A partner for this site on virB7, a putative lipoprotein of a bacterial type IV secretion system, had to reconcile two kinds of chemistry. The target's helices presented largely nonpolar side chains, while a glutamate and the backbone of nearby loops offered polar groups that are costly to bury without a partner. The variants of a 64-residue helical minibinder described here were compared against that mixed surface. All structures and effects came from computation, and none was measured experimentally.

Target sequence: MKKIIFITLFVFAVTACNSQQPPMNAIPENSVPSIDDRSYKLGGIGAFGEMVNVGIKKLALSAALSPEDMDALIEEATRVAKRNNVEIYREKDFLVTDLFPASVTDGKHVLVIYKGETKQEYLDLKIKKAKLVASNQYTGLAREEIARQFGAMLSYPKWKINELINNNNSE

Starting binder: MSEDEKLFEELYKALSKDYSEEQTEKFMKFLKKHIALIKFARKRGIRFKMSIKDAALLFYKAAV

This is the structural model for those sequences.
């Protein structure tokens, strides 16, 4: 009950905050942004954790956070993952592909939310890209295949992978 | 057919184009559970500004 209510409330809390207007002279609360932001980040981990646990997603990613913000979050994020019967891996050198702009994760940490072997699959894909880069082969079809393999690992359908790659190419 | 049933049928069709029957059923079970919880919470006076349709689409977009 608490896990399910927490995930649902997280989704609606984010939307409610975005659509709530203070009636008069209310100030958008940047004075407590870490509390609202923390709840938002933890709720996202919980939602993706449930999806990974029941097999909707093979692997999921947290929002990219500064090292300092991730330090503050990691202990509770680990408890949230455990409650959902999934594991997290704190990735400090995120796998950059054509799925997402490199700037989204530059200098930041990402939690890889996984169950079973999919963390190792992610790490193997990083090694595959690194070998292509080292041999000056990370271009053309080989580069596209890395992005498509990563997208499949995130359980995106082909049309979504196409959309993400096209948008990152500014097309 | 109710508005929710129409919505669930539409989402089932969309998911089944790209996912196996097993994965589509897992998502539909997840979605129906969370939509039922939202409705239960509303009956208990908890206000949610997001419509049932928008909530379902948010869960779908998170999955795909």

Each round edited the baseline, meaning the best design up to that point, and edits were carried forward only if the variant ranked higher. Residues belong to the binder unless marked as the target's.

## Round 1: H34Q

The H34Q variant ranked lower than the starting design and was set aside. In helix 2, H34 had rested against target I7 and E50 and hydrogen-bonded to the latter, whereas the variant could not be placed reliably. Glutamine can also donate hydrogen bonds, so the shape and rigidity of the histidine ring may have mattered.

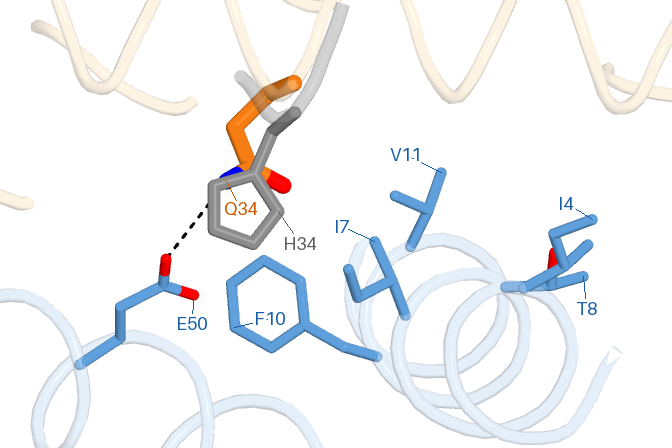
H34Q near target I7, F10 and E50, with the old side chain in gray, the new one in orange and target residues in blue. In every panel, a dashed line is a polar contact in that particular model; the text follows the consensus of the predictions, so the two can differ.

## Round 2: H34Q+Y60E

With H34Q+Y60E, predicted affinity decreased sharply, and the baseline stood. Besides removing the histidine that bonded to target E50, this pair replaced Y60 of helix 3, which had only grazed target W159. No dependable binding geometry emerged. The steeper fall than in round 1 suggested a further cost from the glutamate, although the marginal tyrosine contact did little to explain it.

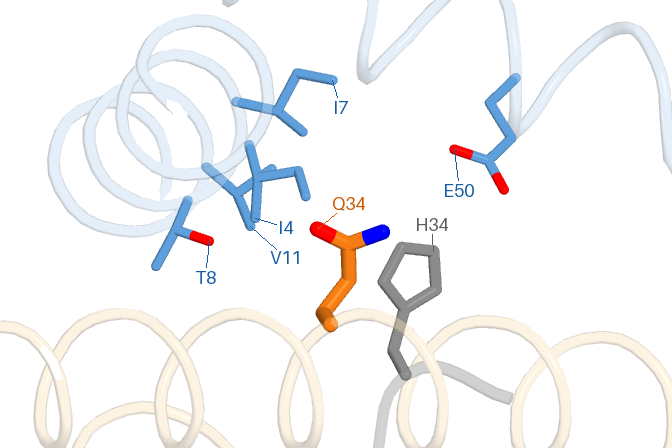
H34Q among target I4, I7, T8, V11 and E50.

## Round 3: F59I

F59I was computed to be favorable and entered the baseline. F59 in helix 3 had lain against target V11, while the isoleucine kept no persistent contact with the target. Its neighbor L58, however, gained contact with target T15. The smaller, still nonpolar side chain may have let helix 3 settle better against the target helix, making the benefit indirect.

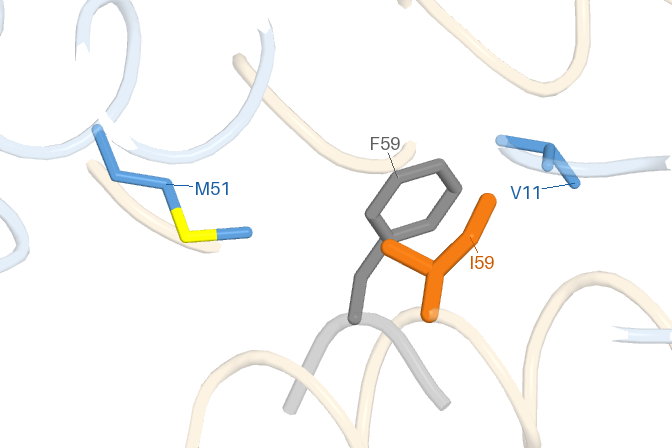
F59I with target V11 and M51.

## Round 4: Y19V+F48H+A63D

Y19V+F48H+A63D gave a much poorer predicted binder and was dropped. In the baseline, the loop residues Y19 and F48 had respectively hydrogen-bonded to the backbone of target S155 and touched target T8. A63 in helix 3 had sat against target M51, with its backbone bonded to target K57. The variant's position was uncertain. Losing the tyrosine hydroxyl, making the ring at position 48 more polar or placing a charge beside methionine could each have contributed.

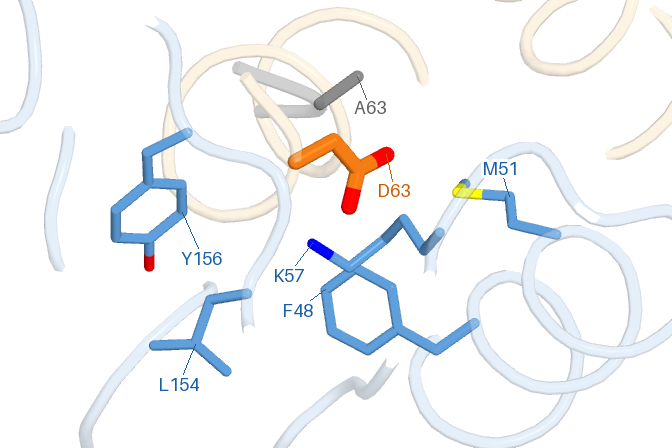
A63D with target F48, M51, K57 and Y156.

## Round 5: A63E

On its own, A63E was predicted to be severely damaging, so alanine stayed. The contact with target M51 and the backbone bond to target K57 gave way to a poorly defined complex. Glutamate retains the same backbone groups, which pointed to its side chain, probably too large or too polar for the space around the alanine methyl group.

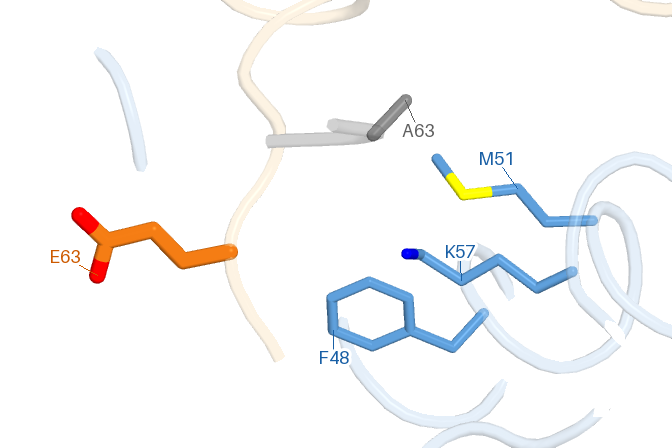
A63E laid onto the earlier design's pose, beside target F48, M51 and K57.

## Round 6: D18R+R47Y

D18R+R47Y ranked far lower and left the baseline unchanged. D18 in helix 1 had touched target P157 and hydrogen-bonded to target W159, while the loop residue R47 had no regular partner. The variant adopted no convincing pose. Arginine cannot replace aspartate as an acceptor for the indole NH of tryptophan, a plausible cause, although the two edits were not separated.

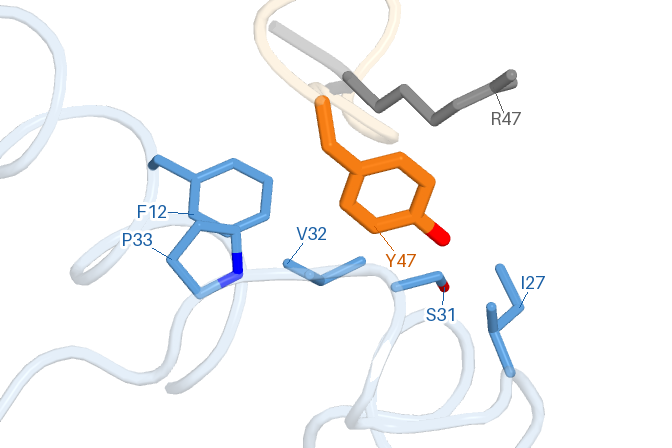
R47Y superimposed on the earlier design's pose, with target F12, I27, S31 and V32.

## Round 7: K49E+M50E

The loop edits K49E+M50E were computed to be strongly unfavorable and were discarded. K49 had made no lasting contact and M50 had merely brushed target T15, so the old contacts did not explain why the variant lacked a reliable binding mode. Adjacent carboxylates may have been poorly suited to the largely nonpolar surface nearby.

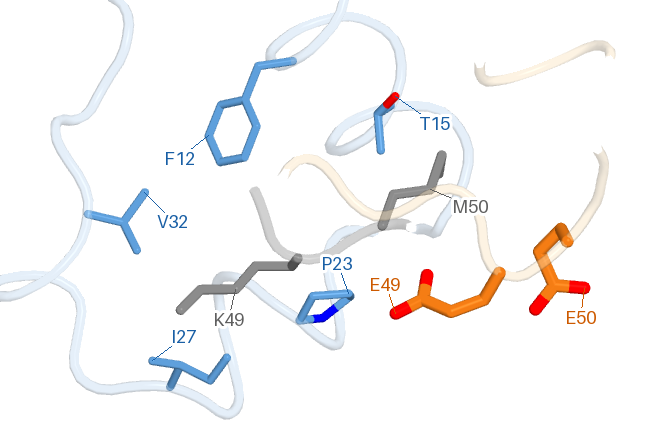
K49E+M50E laid onto the earlier design's pose, near target F12, T15 and I27.

## Round 8: Q23E+F30K+H34Q

Predicted affinity decreased greatly with Q23E+F30K+H34Q, and none of these helix 2 edits was kept. Q23 had hydrogen-bonded to the backbone of target G55, F30 had covered target E50, M51 and I56, and H34 had bonded to target E50. New contacts could not be assigned with confidence. Exchanging a central aromatic ring for a charged chain was probably costly, but its share could not be isolated.

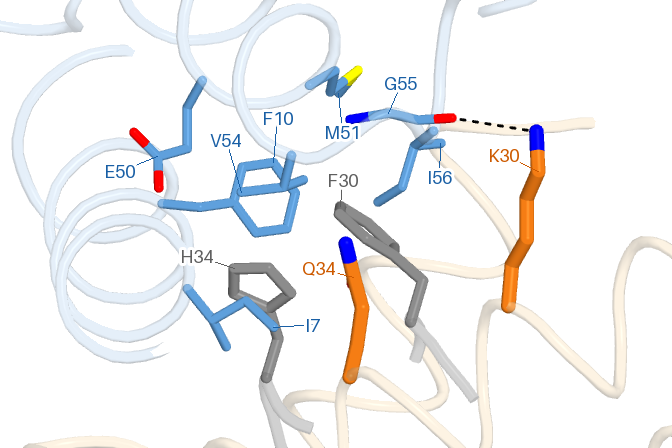
F30K+H34Q with target F10, E50, M51 and I56.

## Round 9: F48L+K49L

F48L+K49L produced a poorer predicted binder, which was not retained. The binder shifted: position 48 exchanged target T8 for target F10, the previously unengaged position 49 reached target V32, and L58 lost target T15. The new nonpolar contacts apparently did not compensate for disturbing the earlier arrangement.

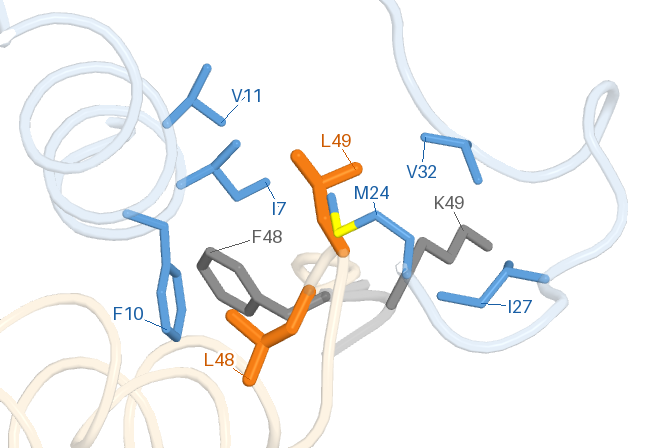
F48L+K49L with target F10, V11 and V32, the old binder laid onto the new pose.

## Round 10: F27L+L58T+A63W

F27L+L58T+A63W was predicted to be highly damaging and went no further. F27 in helix 2 had leaned on target I56, L58 on target V14 and T15, and A63 on target M51. The variant's placement was unresolved. The first two edits reduced nonpolar surface, while tryptophan may have overfilled position 63, a reading consistent with the aspartate and glutamate variants there.

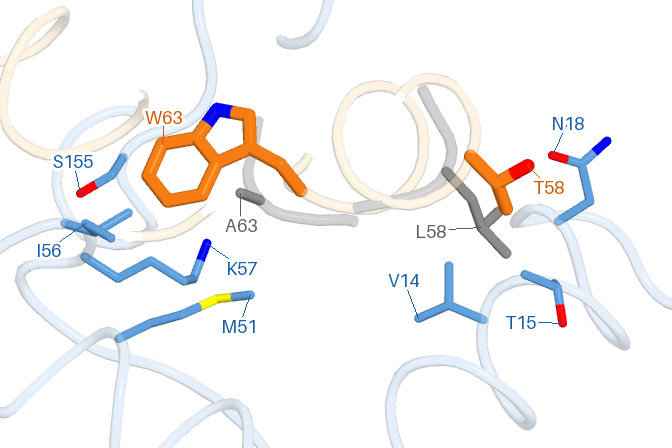
L58T+A63W with target V14, T15, M51 and K57.

## Round 11: Q23E

Made alone, Q23E ranked lower, and glutamine remained. The hydrogen bond to the backbone of target G55 disappeared, E23 found no stable partner, and the binder moved. The two side chains are nearly the same size, but only the amide can donate to a backbone carbonyl, which probably accounted for the difference.

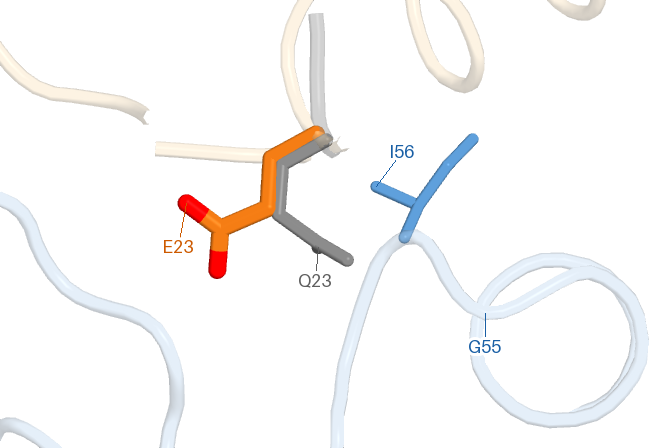
Q23E beside target G55 and I56.

## Round 12: Y19W+K26F

Y19W+K26F was a far poorer predicted binder than the baseline and did not replace it. W19 preserved the bond to the backbone of target S155 and added contact with target I56. In helix 2, F26 lay against target G55, where lysine had only skimmed the surface. The binder was displaced, however, bringing F30 and I59 onto target F12. D18 and Q23 lost their hydrogen bonds to target W159 and G55, and L58 left target V14. These losses appeared to outweigh the added aromatic contact.

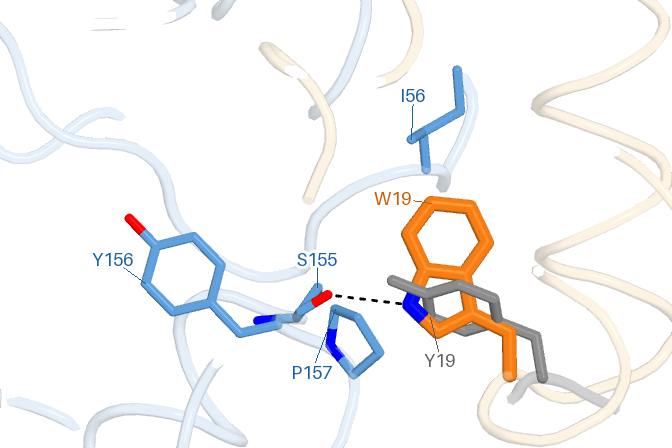
Y19W with target I56, S155, Y156 and P157.

## Round 13: V64F

At the C terminus, V64F was computed to be unfavorable and was not adopted. Valine had nestled against target P157 and W159, whereas phenylalanine met target I56 and formed a backbone hydrogen bond to target K160. Q23 also lost its bond to target G55. The ring may have been too large for the site that valine had occupied.

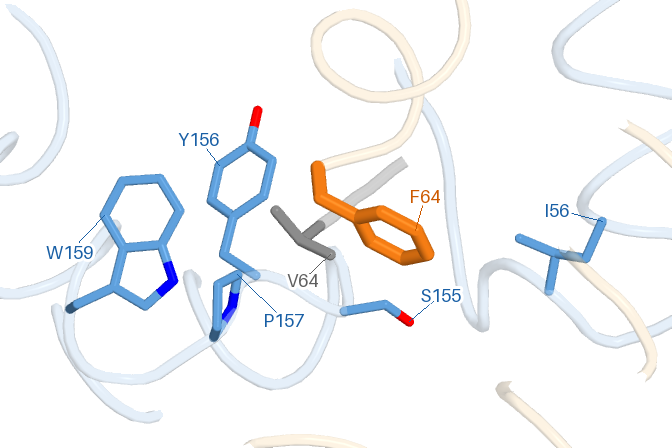
V64F with target I56, P157 and W159.

## Round 14: K33H+M50L

With K33H+M50L, predicted affinity increased, and the variant became the baseline. In helix 2, the salt bridge from K33 to target E50 gave way to a glancing histidine contact. In the loop, L50 rested against target S31, where methionine had scarcely reached target T15. Better loop contact may have outweighed the lost ion pair, but neither edit was examined alone.

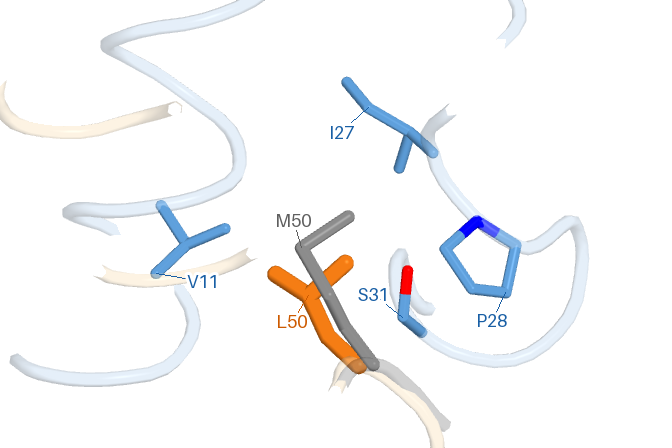
M50L with target I27, P28 and S31, the old binder laid onto the new pose.

## Round 15: F27K+H33K+V64I

F27K+H33K+V64I was predicted to be advantageous and was carried forward. K27 maintained the contact that phenylalanine had made with target I56 and added a hydrogen bond to its backbone, as suits a hydrocarbon chain ending in an amine. K33 restored the salt bridge with target E50. I64 stayed against target W159 but left target P157, and its backbone bond moved from target K160 to target K57.

As the binder shifted, A63 lost its contacts with target M51 and K57, and Q23 lost a bond it had been making to the backbone of target I56. The new polar interactions plausibly repaid these losses, though the gain belonged to the three edits together.

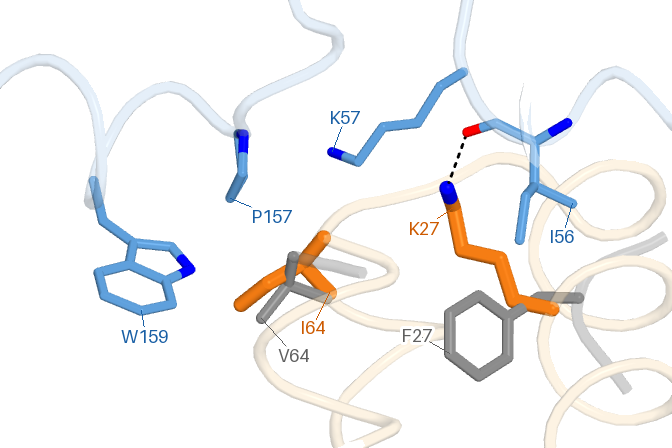
F27K+V64I with target I56, K57, P157 and W159.

## Round 16: D18N+F30D

D18N+F30D ranked much lower, and the baseline held. D18 had engaged target P157 and W159, and F30 had spanned target F10, E50, M51 and I56. No trustworthy complex was obtained for the variant. Asparagine can still accept a hydrogen bond, so the likelier cause was D30, which removed the ring and could have repelled target E50.

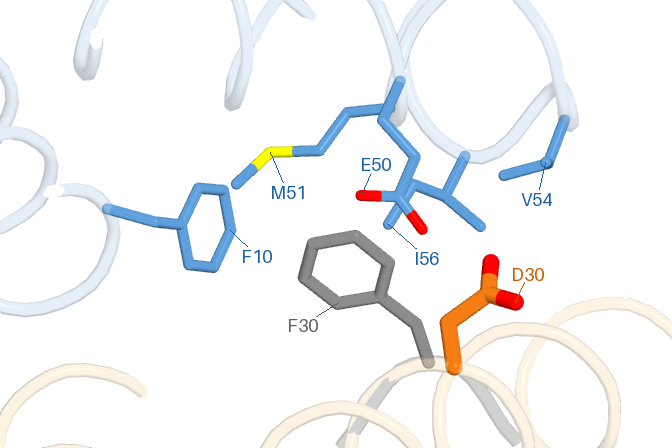
F30D laid onto the earlier design's pose, among target F10, E50, M51 and I56.

## Round 17: F30V+F40Y+A62M

Predicted affinity decreased steeply with F30V+F40Y+A62M, and these edits were also discarded. F30 had occupied its broad patch around target M51, F40 in helix 2 had touched target I4, and A62 in helix 3 had lightly contacted target V14, F48, M51 and K57. The variant's orientation remained uncertain. Valine may have underfilled the aromatic site, or methionine crowded a narrow gap, and a cost from the tyrosine hydroxyl could not be excluded.

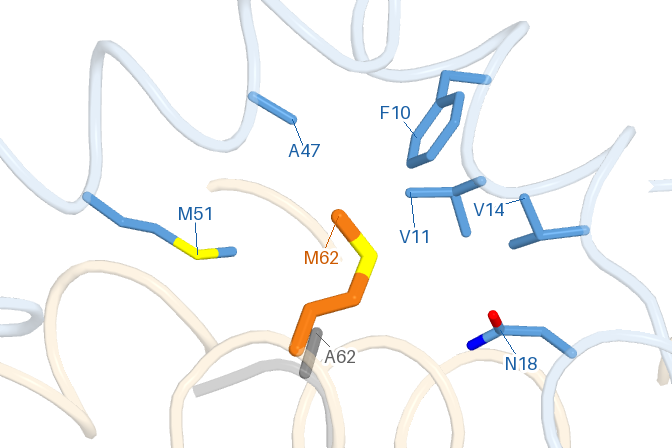
A62M with target V14, N18, A47 and M51.

## The resulting design and the target's preferences

The best design overall was that of round 15, which ranked far higher than the start and had a confidently predicted interface. It carried F27K+M50L+F59I+V64I, position 33 having returned to lysine.

Final binder: MSEDEKLFEELYKALSKDYSEEQTEKKMKFLKKHIALIKFARKRGIRFKLSIKDAALLIYKAAI

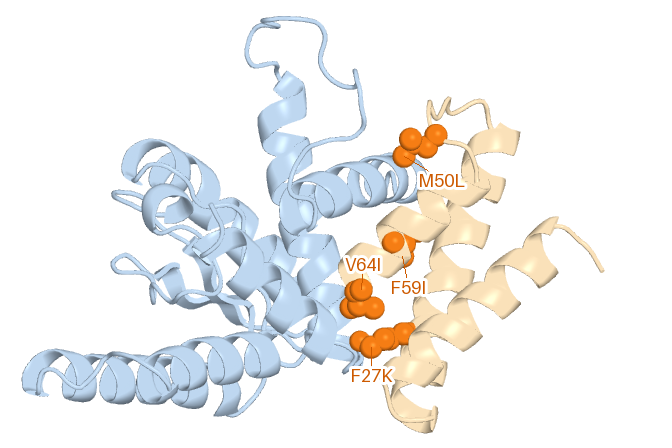
The whole final complex, with the target in pale blue, the binder in pale orange and side chains that differ from the start as orange spheres.

The predictions favored an interface built around helix 2, with aromatic F30 against target F10, M51 and I56, and H34 and K33 pairing with target E50, although that salt bridge was not indispensable. Nonpolar L37, I38, F40, I46 and F48, together with R44, covered the target helix from I4 to V11. The target's loop backbone was best matched by side chains able to donate hydrogen bonds, with Y19, Q23 and K27 meeting target S155, G55 and I56, respectively. Target W159 was served by an acceptor at position 18 and a branched aliphatic residue at 64. Aliphatic side chains also featured at positions 50 and 59 in the highest-ranked designs.

The predictions disfavored glutamate at positions 23 and 63, glutamine at 34 and phenylalanine at 64. Less directly, combined edits argued for keeping F30, leaving positions 62 and 63 small, and avoiding both acids at 49 and 50 and added bulk that displaced the binder from its hydrogen-bond partners.